# Side-chain swaps in a nanobody against prophage P2a protein 54

The target was prophage P2a protein 54, from Bacilli: MSFDLGKFLTEGLIDSVNNGLIPSDLATVYAGNYLVKSLITQAQVIQVSDAIVAYKAAQAEAAKQADSSLATQTEDTVH

The starting nanobody, numbered sequentially along its chain: QVQLVESGGGLVQAGGSLRLSCAASGFLSVLEISAWFRRAPGKEREFVAAINGSGRLTYYADSVKGRFTISRDHAKNTVSLQMNSLRPEDTAVYYCAALVFRPRSYYDLDIDEYWGQGTRVTVSA

The two are predicted to dock like this:
């Protein structure tokens, strides 16, 4: 059960993106720097990229739902 | 420059507890990974526990799982290792280690590794 630093770093970036702790652009920069320093693999960079795509898709869906709720809420809240 | 200073080591009886602390100094340091390692006499340094910069992810060596807890305090810029149910085989010098991030430009990030000098933990039978 040795410590896998690359896995820990990869999971940390994905967690940070998913929880809004860092912007997706910065997460991409971090993943690139990790790769250059041989801290993670190219496959792990792809994992981060895939997580960013998924996060952006979820944010877009949440924005659509918020706009619908806001429009409905604005109509109701005028009360 | 980042400096890591461990404290909290000492002599304790088996079954007892100790809390180690690692204070990070350095005005603009951002710690991405903080970890504890230990070296028993005549053995190689071995991994104990790690925590990421946000404090949300932790990982433990199997030999300490359930007994040790790593945590961080962002306000104090410290990382702690709570060691419970101590055993004689936990006797070692405990080292704090960290990865520190320094942006040089938008696309260039320095990532440096730092180690403390160690704090001795002795667990008597």
């Amino acid at each position: 059960m040795s410590f896998d630093l690359g896995k820990f770093l990869t999971e940390g970036l994905i967690d940070s993106v998913n929880n809004g702790l860092i912007p997706s652009d910065l997460a991409t920069v971090y993943a690139g720097n990790y790769l250059v320093k041989s801290l993670i693999t190219q496959a792990q960079v792809i994992q981060v990229s895939d997580a960013i795509v998924a996060y952006k898709a979820a944010q877009a869906e949440a924005a659509k739902q918020a706009d619908s709720s806001l429009a409905t809420q604005t109509e109701d809240t005028v009360h | 420059q980042v400096q890591l200073v461990e404290s909290g080591g000492g002599l304790v009886q088996a079954g007892g507890s100790l809390r180690l602390s690692c204070a990070a100094s350095g005005f603009l340091s951002v710690l991405e990974i903080s970890a504890w390692f230990r070296r028993a006499p005549g053995k190689e340094r071995e991994f104990v526990a790690a925590i990421n910069g946000s404090g949300r992810l932790t990982y433990y060596a199997d030999s300490v799982k359930g007994r040790f807890t790593i945590s961080r305090d962002h306000a104090k810029n410290t990382v702690s290792l709570q060691m419970n149910s101590l055993r004689p085989e936990d006797t070692a010098v405990y080292y704090c280690a960290a990865l520190v991030f320094r942006p040089r430009s938008y696309y260039d990030l320095d990532i440096d590794e730092y180690w403390g000098q160690g704090t001795r933990v002795t667990v008597s039978a």

All structures and outcomes here were computed rather than measured, so real binding may differ.

## Step 1: proline 103 to leucine

With proline 103 changed to leucine, the binder's predicted hold on the target tightened. Pro103, in the CDR3 loop, had made no steady contact, whereas leucine lay against target Val29 and Tyr30, probably burying more nonpolar surface. Binder Tyr106 also gained contact with target Val29 and a backbone hydrogen bond to Asn33. This variant became the parent sequence.

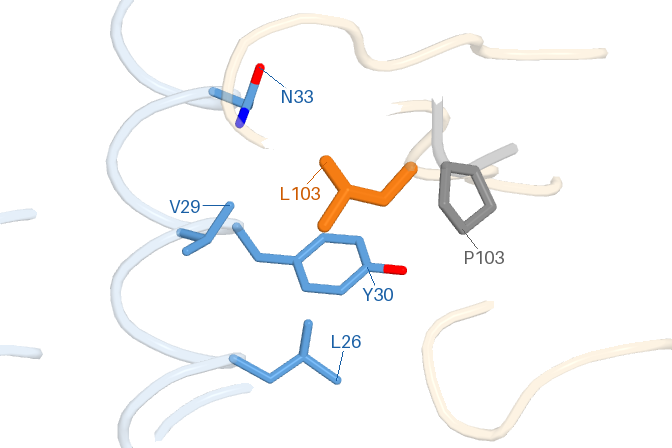
Proline 103 to leucine, with the old side chain gray, the new one orange, and target Leu26, Val29, Tyr30 and Asn33 blue. In every panel, a dashed line is a polar contact in that particular model; the text goes by what most predictions agree on, which may be fewer bonds.

## Step 2: arginine 56 to asparagine, threonine 58 to valine, leucine 109 to tyrosine

Following these swaps, the binder was expected to bind far more weakly, and the parent sequence stayed. The variant could not be placed reliably. In the parent, Arg56 in CDR2 formed a salt bridge with target Asp15 and a hydrogen bond to Asn19, while Thr58 only grazed the target. Leu109 in CDR3 rested on target Tyr30, Asn33 and Tyr34. Disturbing either patch might have been costly.

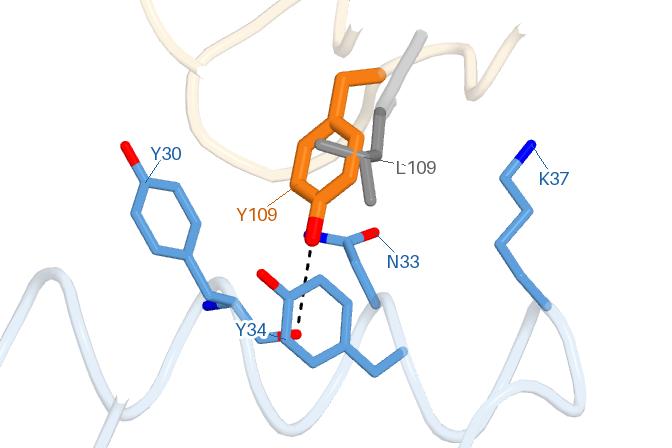
Leucine 109 to tyrosine, beside target Tyr30, Asn33, Tyr34 and Lys37.

## Step 3: leucine 57 to isoleucine, tyrosine 106 to aspartate

This pair compromised predicted affinity and was dropped. In CDR2, Ile57 still met target Phe8 but traded Glu11 for Asp15, while binder Asp106 kept the contacts of the tyrosine. Altered branching or the added charge may have mattered, but the contacts did not settle the cause.

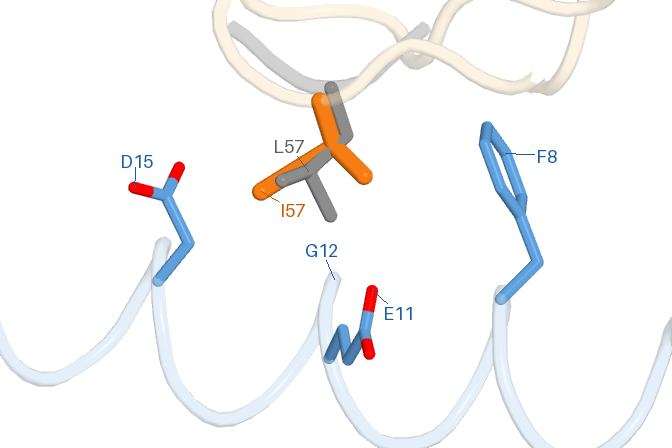
Leucine 57 to isoleucine, near target Phe8, Glu11 and Asp15.

## Step 4: arginine 56 to serine, isoleucine 111 to valine

Modelled binding moved downward, and neither swap was kept. Ser56 hydrogen-bonded to target Asp15 but, being short and neutral, lost the salt bridge and the link to Asn19. Val111 in CDR3 met target Lys37, where isoleucine had only brushed Leu39. The missing arginine seemed the likelier cause.

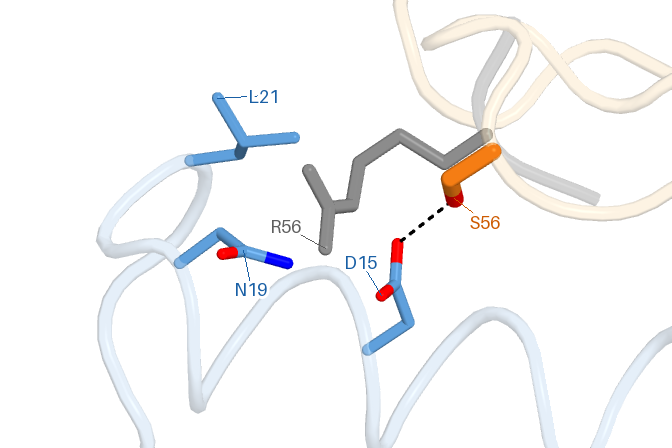
Arginine 56 to serine, with target Asp15, Asn19 and Leu21.

## Step 5: asparagine 52 to methionine, tyrosine 106 to tryptophan

With these swaps, the computed hold tightened, and both entered the parent sequence. Asn52 in CDR2 had touched target Phe8, and methionine reached Gly12 as well. Glycine leaves room on a helix surface, which a flexible, nonpolar side chain could plausibly fill. Binder Trp106 repeated the tyrosine's contacts, although this step alone could not divide the credit.

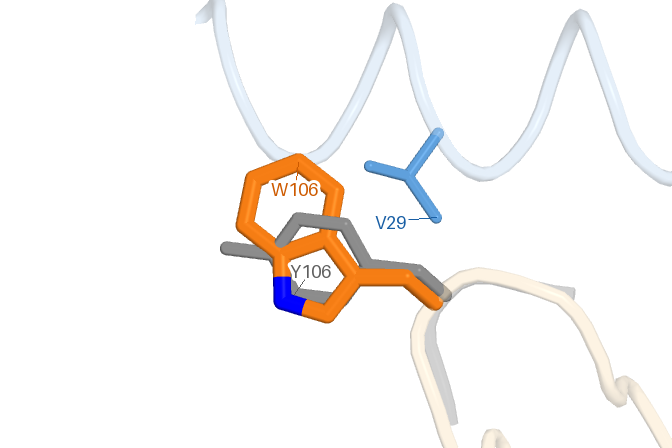
Tyrosine 106 to tryptophan, beside target Val29.

## Step 6: leucine 31 to alanine, methionine 52 to tyrosine, serine 54 to isoleucine

Following these changes, predicted binding was much weaker, and the parent sequence stood. Leu31 in CDR1 had nestled against target Leu13, Ile22 and Tyr30, a hydrophobic cluster that the small alanine no longer reached. Binder Tyr52 kept the methionine's partners and position 54 stayed marginal, but Arg56 lost its salt bridge. Both losses probably contributed.

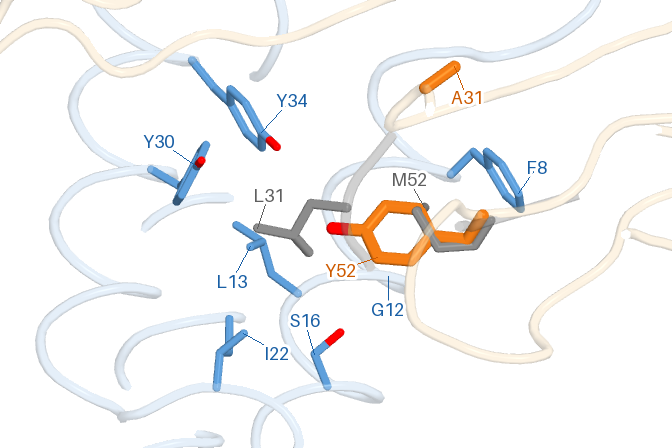
Methionine 52 to tyrosine and leucine 31 to alanine, among target Phe8, Gly12, Leu13, Ile22 and Tyr30.

## Step 7: tryptophan 106 to tyrosine

This reversal left predicted affinity about the same, and Trp106 remained in the parent sequence. Both rings touched target Val29, and the hydrogen bond to Asn33 persisted, as suited a bond made through the backbone. By inference, the gain in step 5 came mainly from binder Met52.

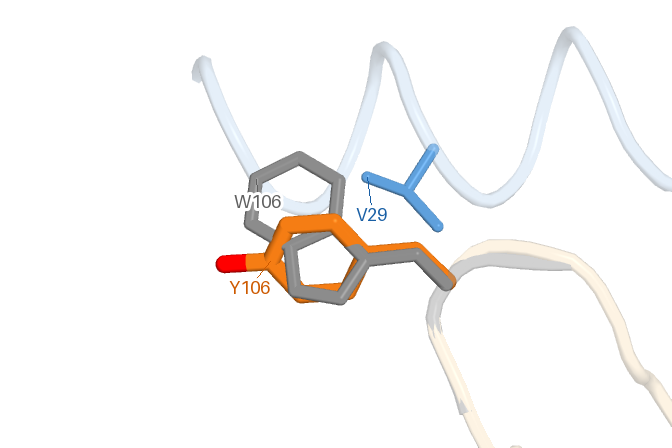
Tryptophan 106 to tyrosine, beside target Val29.

## Step 8: leucine 103 to valine

Computed binding went down, so leucine was retained. Valine still touched target Val29 and Tyr30, so no lost partner explained the result. Being one carbon shorter, it may have filled the space less snugly.

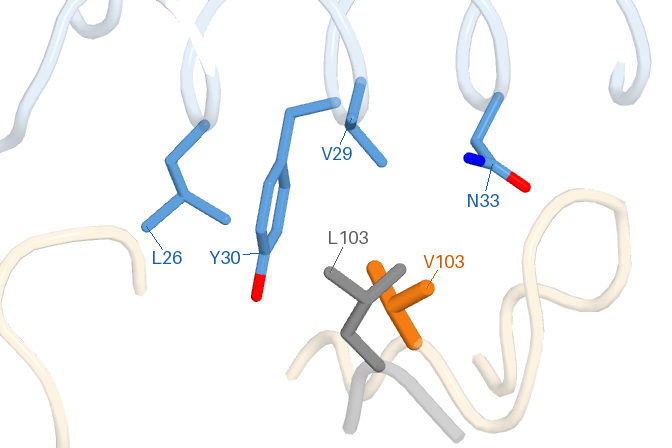
Leucine 103 to valine, near target Val29 and Tyr30.

## Step 9: leucine 99 to tyrosine

With tyrosine at this CDR3 position, the predicted hold loosened, and the swap was discarded. Leucine had leaned on target Leu5, whereas tyrosine found no stable partner. The larger, more polar ring apparently suited this aliphatic contact poorly.

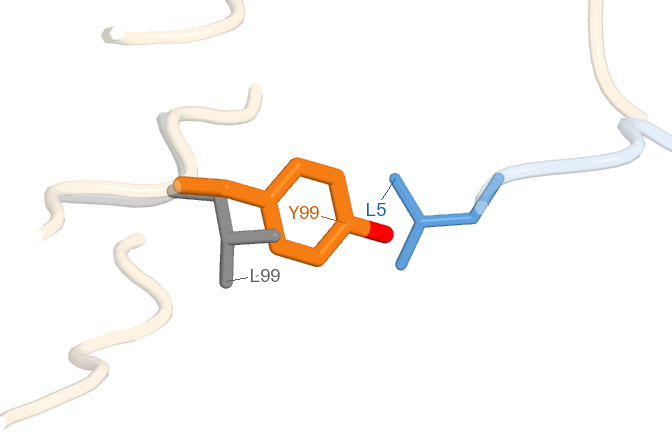
Leucine 99 to tyrosine, with target Leu5.

## Step 10: arginine 56 to leucine

Following this swap, the binder was expected to bind more weakly, and arginine stayed. Leucine touched target Asn19 but could neither hydrogen-bond to it nor pair with Asp15. Because position 56 changed alone, this was the cleanest evidence that its polar contacts mattered.

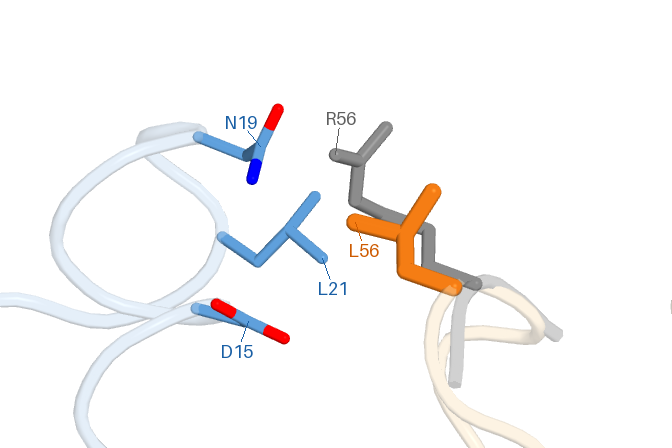
Arginine 56 to leucine, near target Asp15, Asn19 and Leu21.

## Step 11: methionine 52 to isoleucine, arginine 56 to glutamine, phenylalanine 101 to leucine

These swaps severely compromised predicted affinity and were not carried forward. No dependable model of the complex emerged. In the parent sequence, Phe101 in CDR3 spanned target Leu9 and Tyr34. Removing its ring while neutralizing binder position 56 and reshaping position 52 may have weakened too many supports at once.

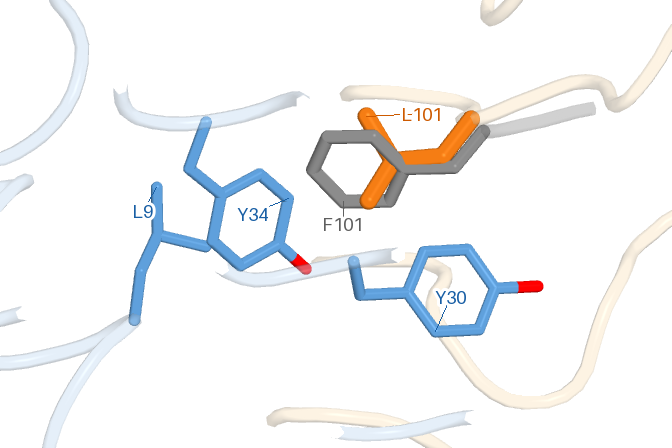
Phenylalanine 101 to leucine, with target Leu9, Tyr30 and Tyr34.

## Step 12: arginine 56 to tryptophan, tyrosine 59 to lysine, leucine 103 to valine

Modelled binding fell steeply, leaving the parent sequence in place. Trp56 only skimmed target Asp15 and Leu21. Lys59 in CDR2 still met target Phe3 and Phe8, but put a charge where an aromatic ring had been. Binder Val103 lost target Val29, and binder Leu109 lost target Tyr30. New backbone hydrogen bonds to target Asn33 evidently did not compensate.

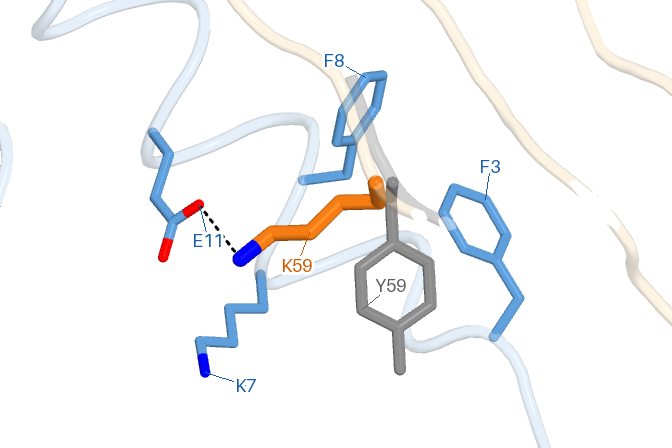
Tyrosine 59 to lysine, near target Phe3, Lys7, Phe8 and Glu11.

## Step 13: leucine 31 to tryptophan, leucine 57 to histidine

With this pair, the computed hold loosened greatly, and both leucines were kept. The contacts did not explain the fall: Trp31 retained the leucine's partners, and His57 even added target Gly12 and a hydrogen bond to Glu11. Crowding by tryptophan, or the cost of burying a polar histidine, was a possible cause.

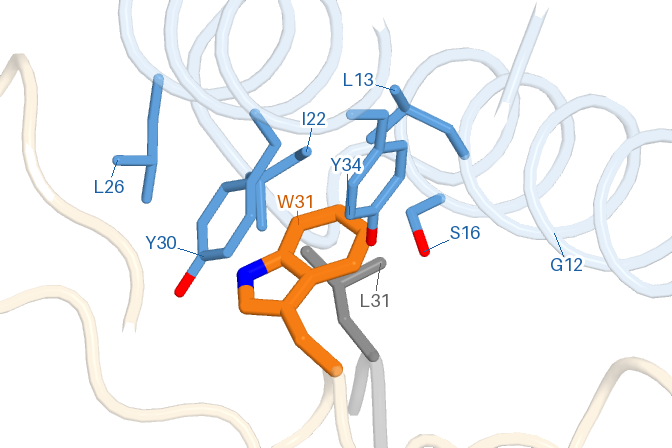
Leucine 31 to tryptophan, among target Leu13, Ile22 and Tyr30.

## Step 14: leucine 31 to valine, alanine 50 to lysine, phenylalanine 101 to tyrosine

Following these swaps, predicted binding was far weaker, and the variant was set aside. Its position on the target was uncertain. Ala50 in CDR2 had sat against target Phe3 and Phe8, where a long, charged lysine would probably fit badly. The shorter Val31 or the added hydroxyl of Tyr101 could also have hurt the binder.

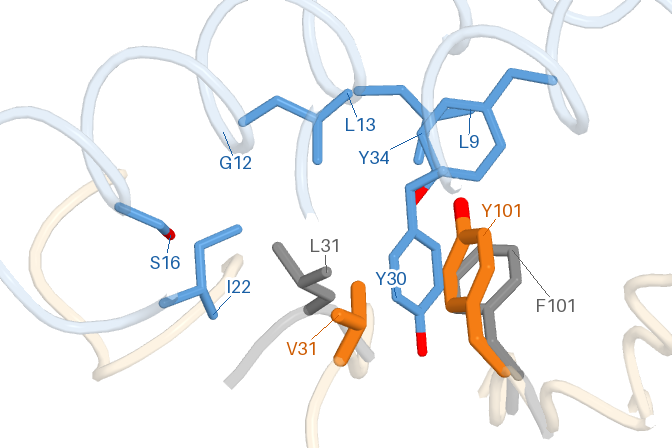
Leucine 31 to valine and phenylalanine 101 to tyrosine, laid onto the parent's pose near target Leu9, Leu13, Ile22, Tyr30 and Tyr34.

## Step 15: leucine 57 to isoleucine, phenylalanine 101 to leucine, tryptophan 106 to tyrosine

This combination reduced expected affinity and was dropped. Leu101 kept target Tyr34 but lost Leu9, while binder Ile57 added target Asp15. Since the swap at 106 had been roughly neutral alone, the cost probably lay at 101, 57 or both.

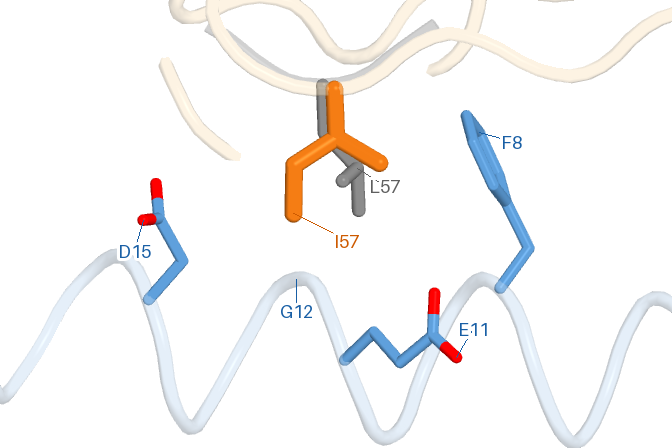
Leucine 57 to isoleucine, beside target Phe8, Glu11 and Asp15.

## Step 16: leucine 31 to tyrosine, isoleucine 51 to leucine, tyrosine 59 to leucine

Predicted binding moved sharply downward, and the parent sequence was unchanged. Each position kept its partners, with 51 in CDR2 still only grazing target Phe8, so the contacts offered no explanation. Extra bulk at binder position 31 or the missing ring at 59 may have spoiled the fit.

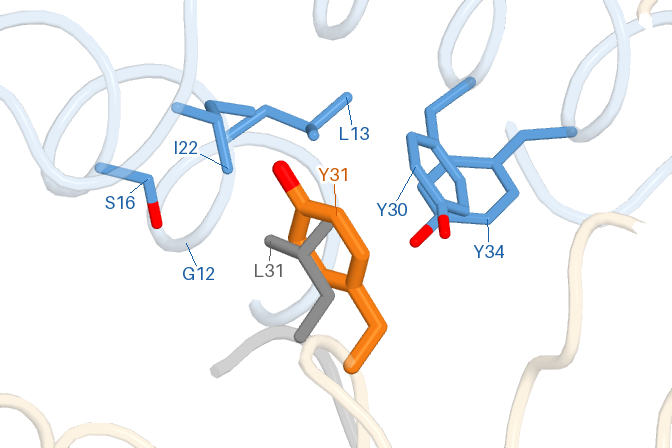
Leucine 31 to tyrosine, among target Leu13, Ile22 and Tyr30.

## Step 17: glutamate 32 to aspartate, serine 34 to threonine, tyrosine 107 to aspartate

With these swaps, the predicted hold tightened, and all three were kept. Positions 32 and 34 in CDR1 had no lasting target contact before or after, and 107 in CDR3 only brushed target Asn33. The contacts thus left the gain unexplained. Loop shape or overall charge may have helped, but no single swap could be credited.

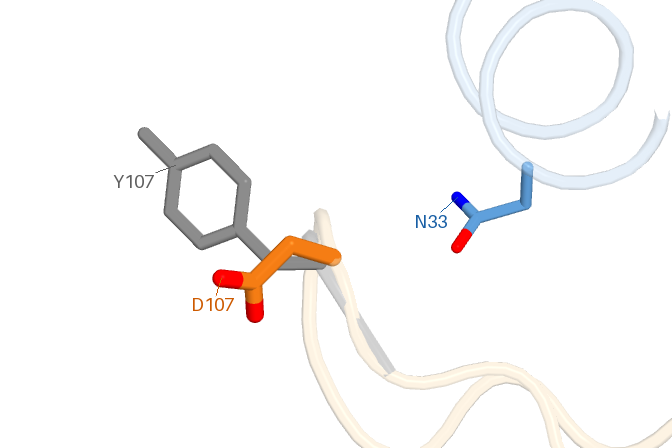
Tyrosine 107 to aspartate, near target Asn33.

## The best design

The variant from step 17 ranked highest overall: QVQLVESGGGLVQAGGSLRLSCAASGFLSVLDITAWFRRAPGKEREFVAAIMGSGRLTYYADSVKGRFTISRDHAKNTVSLQMNSLRPEDTAVYYCAALVFRLRSWDDLDIDEYWGQGTRVTVSA

It differed from the start by Asp32, Thr34, Met52, Leu103, Trp106 and Asp107. Its predicted binding was far better, and its interface was modelled with confidence.

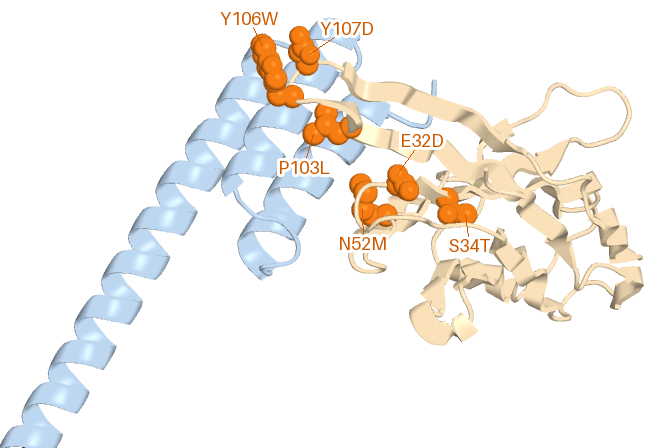
The final complex, with the target pale blue, the binder pale orange and side chains that differ from the start as orange spheres.

## What this target wanted from a binder

The predictions favored closely fitted nonpolar side chains over the target's helices. Binder Ile33, Phe47, Ala50, Met52, Leu57 and Tyr59 covered the patch around target Phe3, Phe8 and Leu9, with methionine apparently preferable to asparagine at 52. Leucine did better than proline or valine at 103, against target Val29 and Tyr30, and better than tyrosine at 99, against target Leu5. Binder Leu31, Phe101, Leu109 and Ile111 extended the nonpolar surface. Every variant that replaced one of them fared worse, though always alongside other swaps.

Among polar contacts, the predictions favored a long, positive arginine at 56, facing target Asp15 and Asn19. Binder position 106 bonded to target Asn33 through the backbone and accepted either tyrosine or tryptophan.

The changes to avoid were removing Arg56, shortening Leu103 and putting tyrosine at 99. Less certainly, the predictions also argued against resizing Leu31 and against placing lysine at 50 or 59, beside the target's phenylalanines.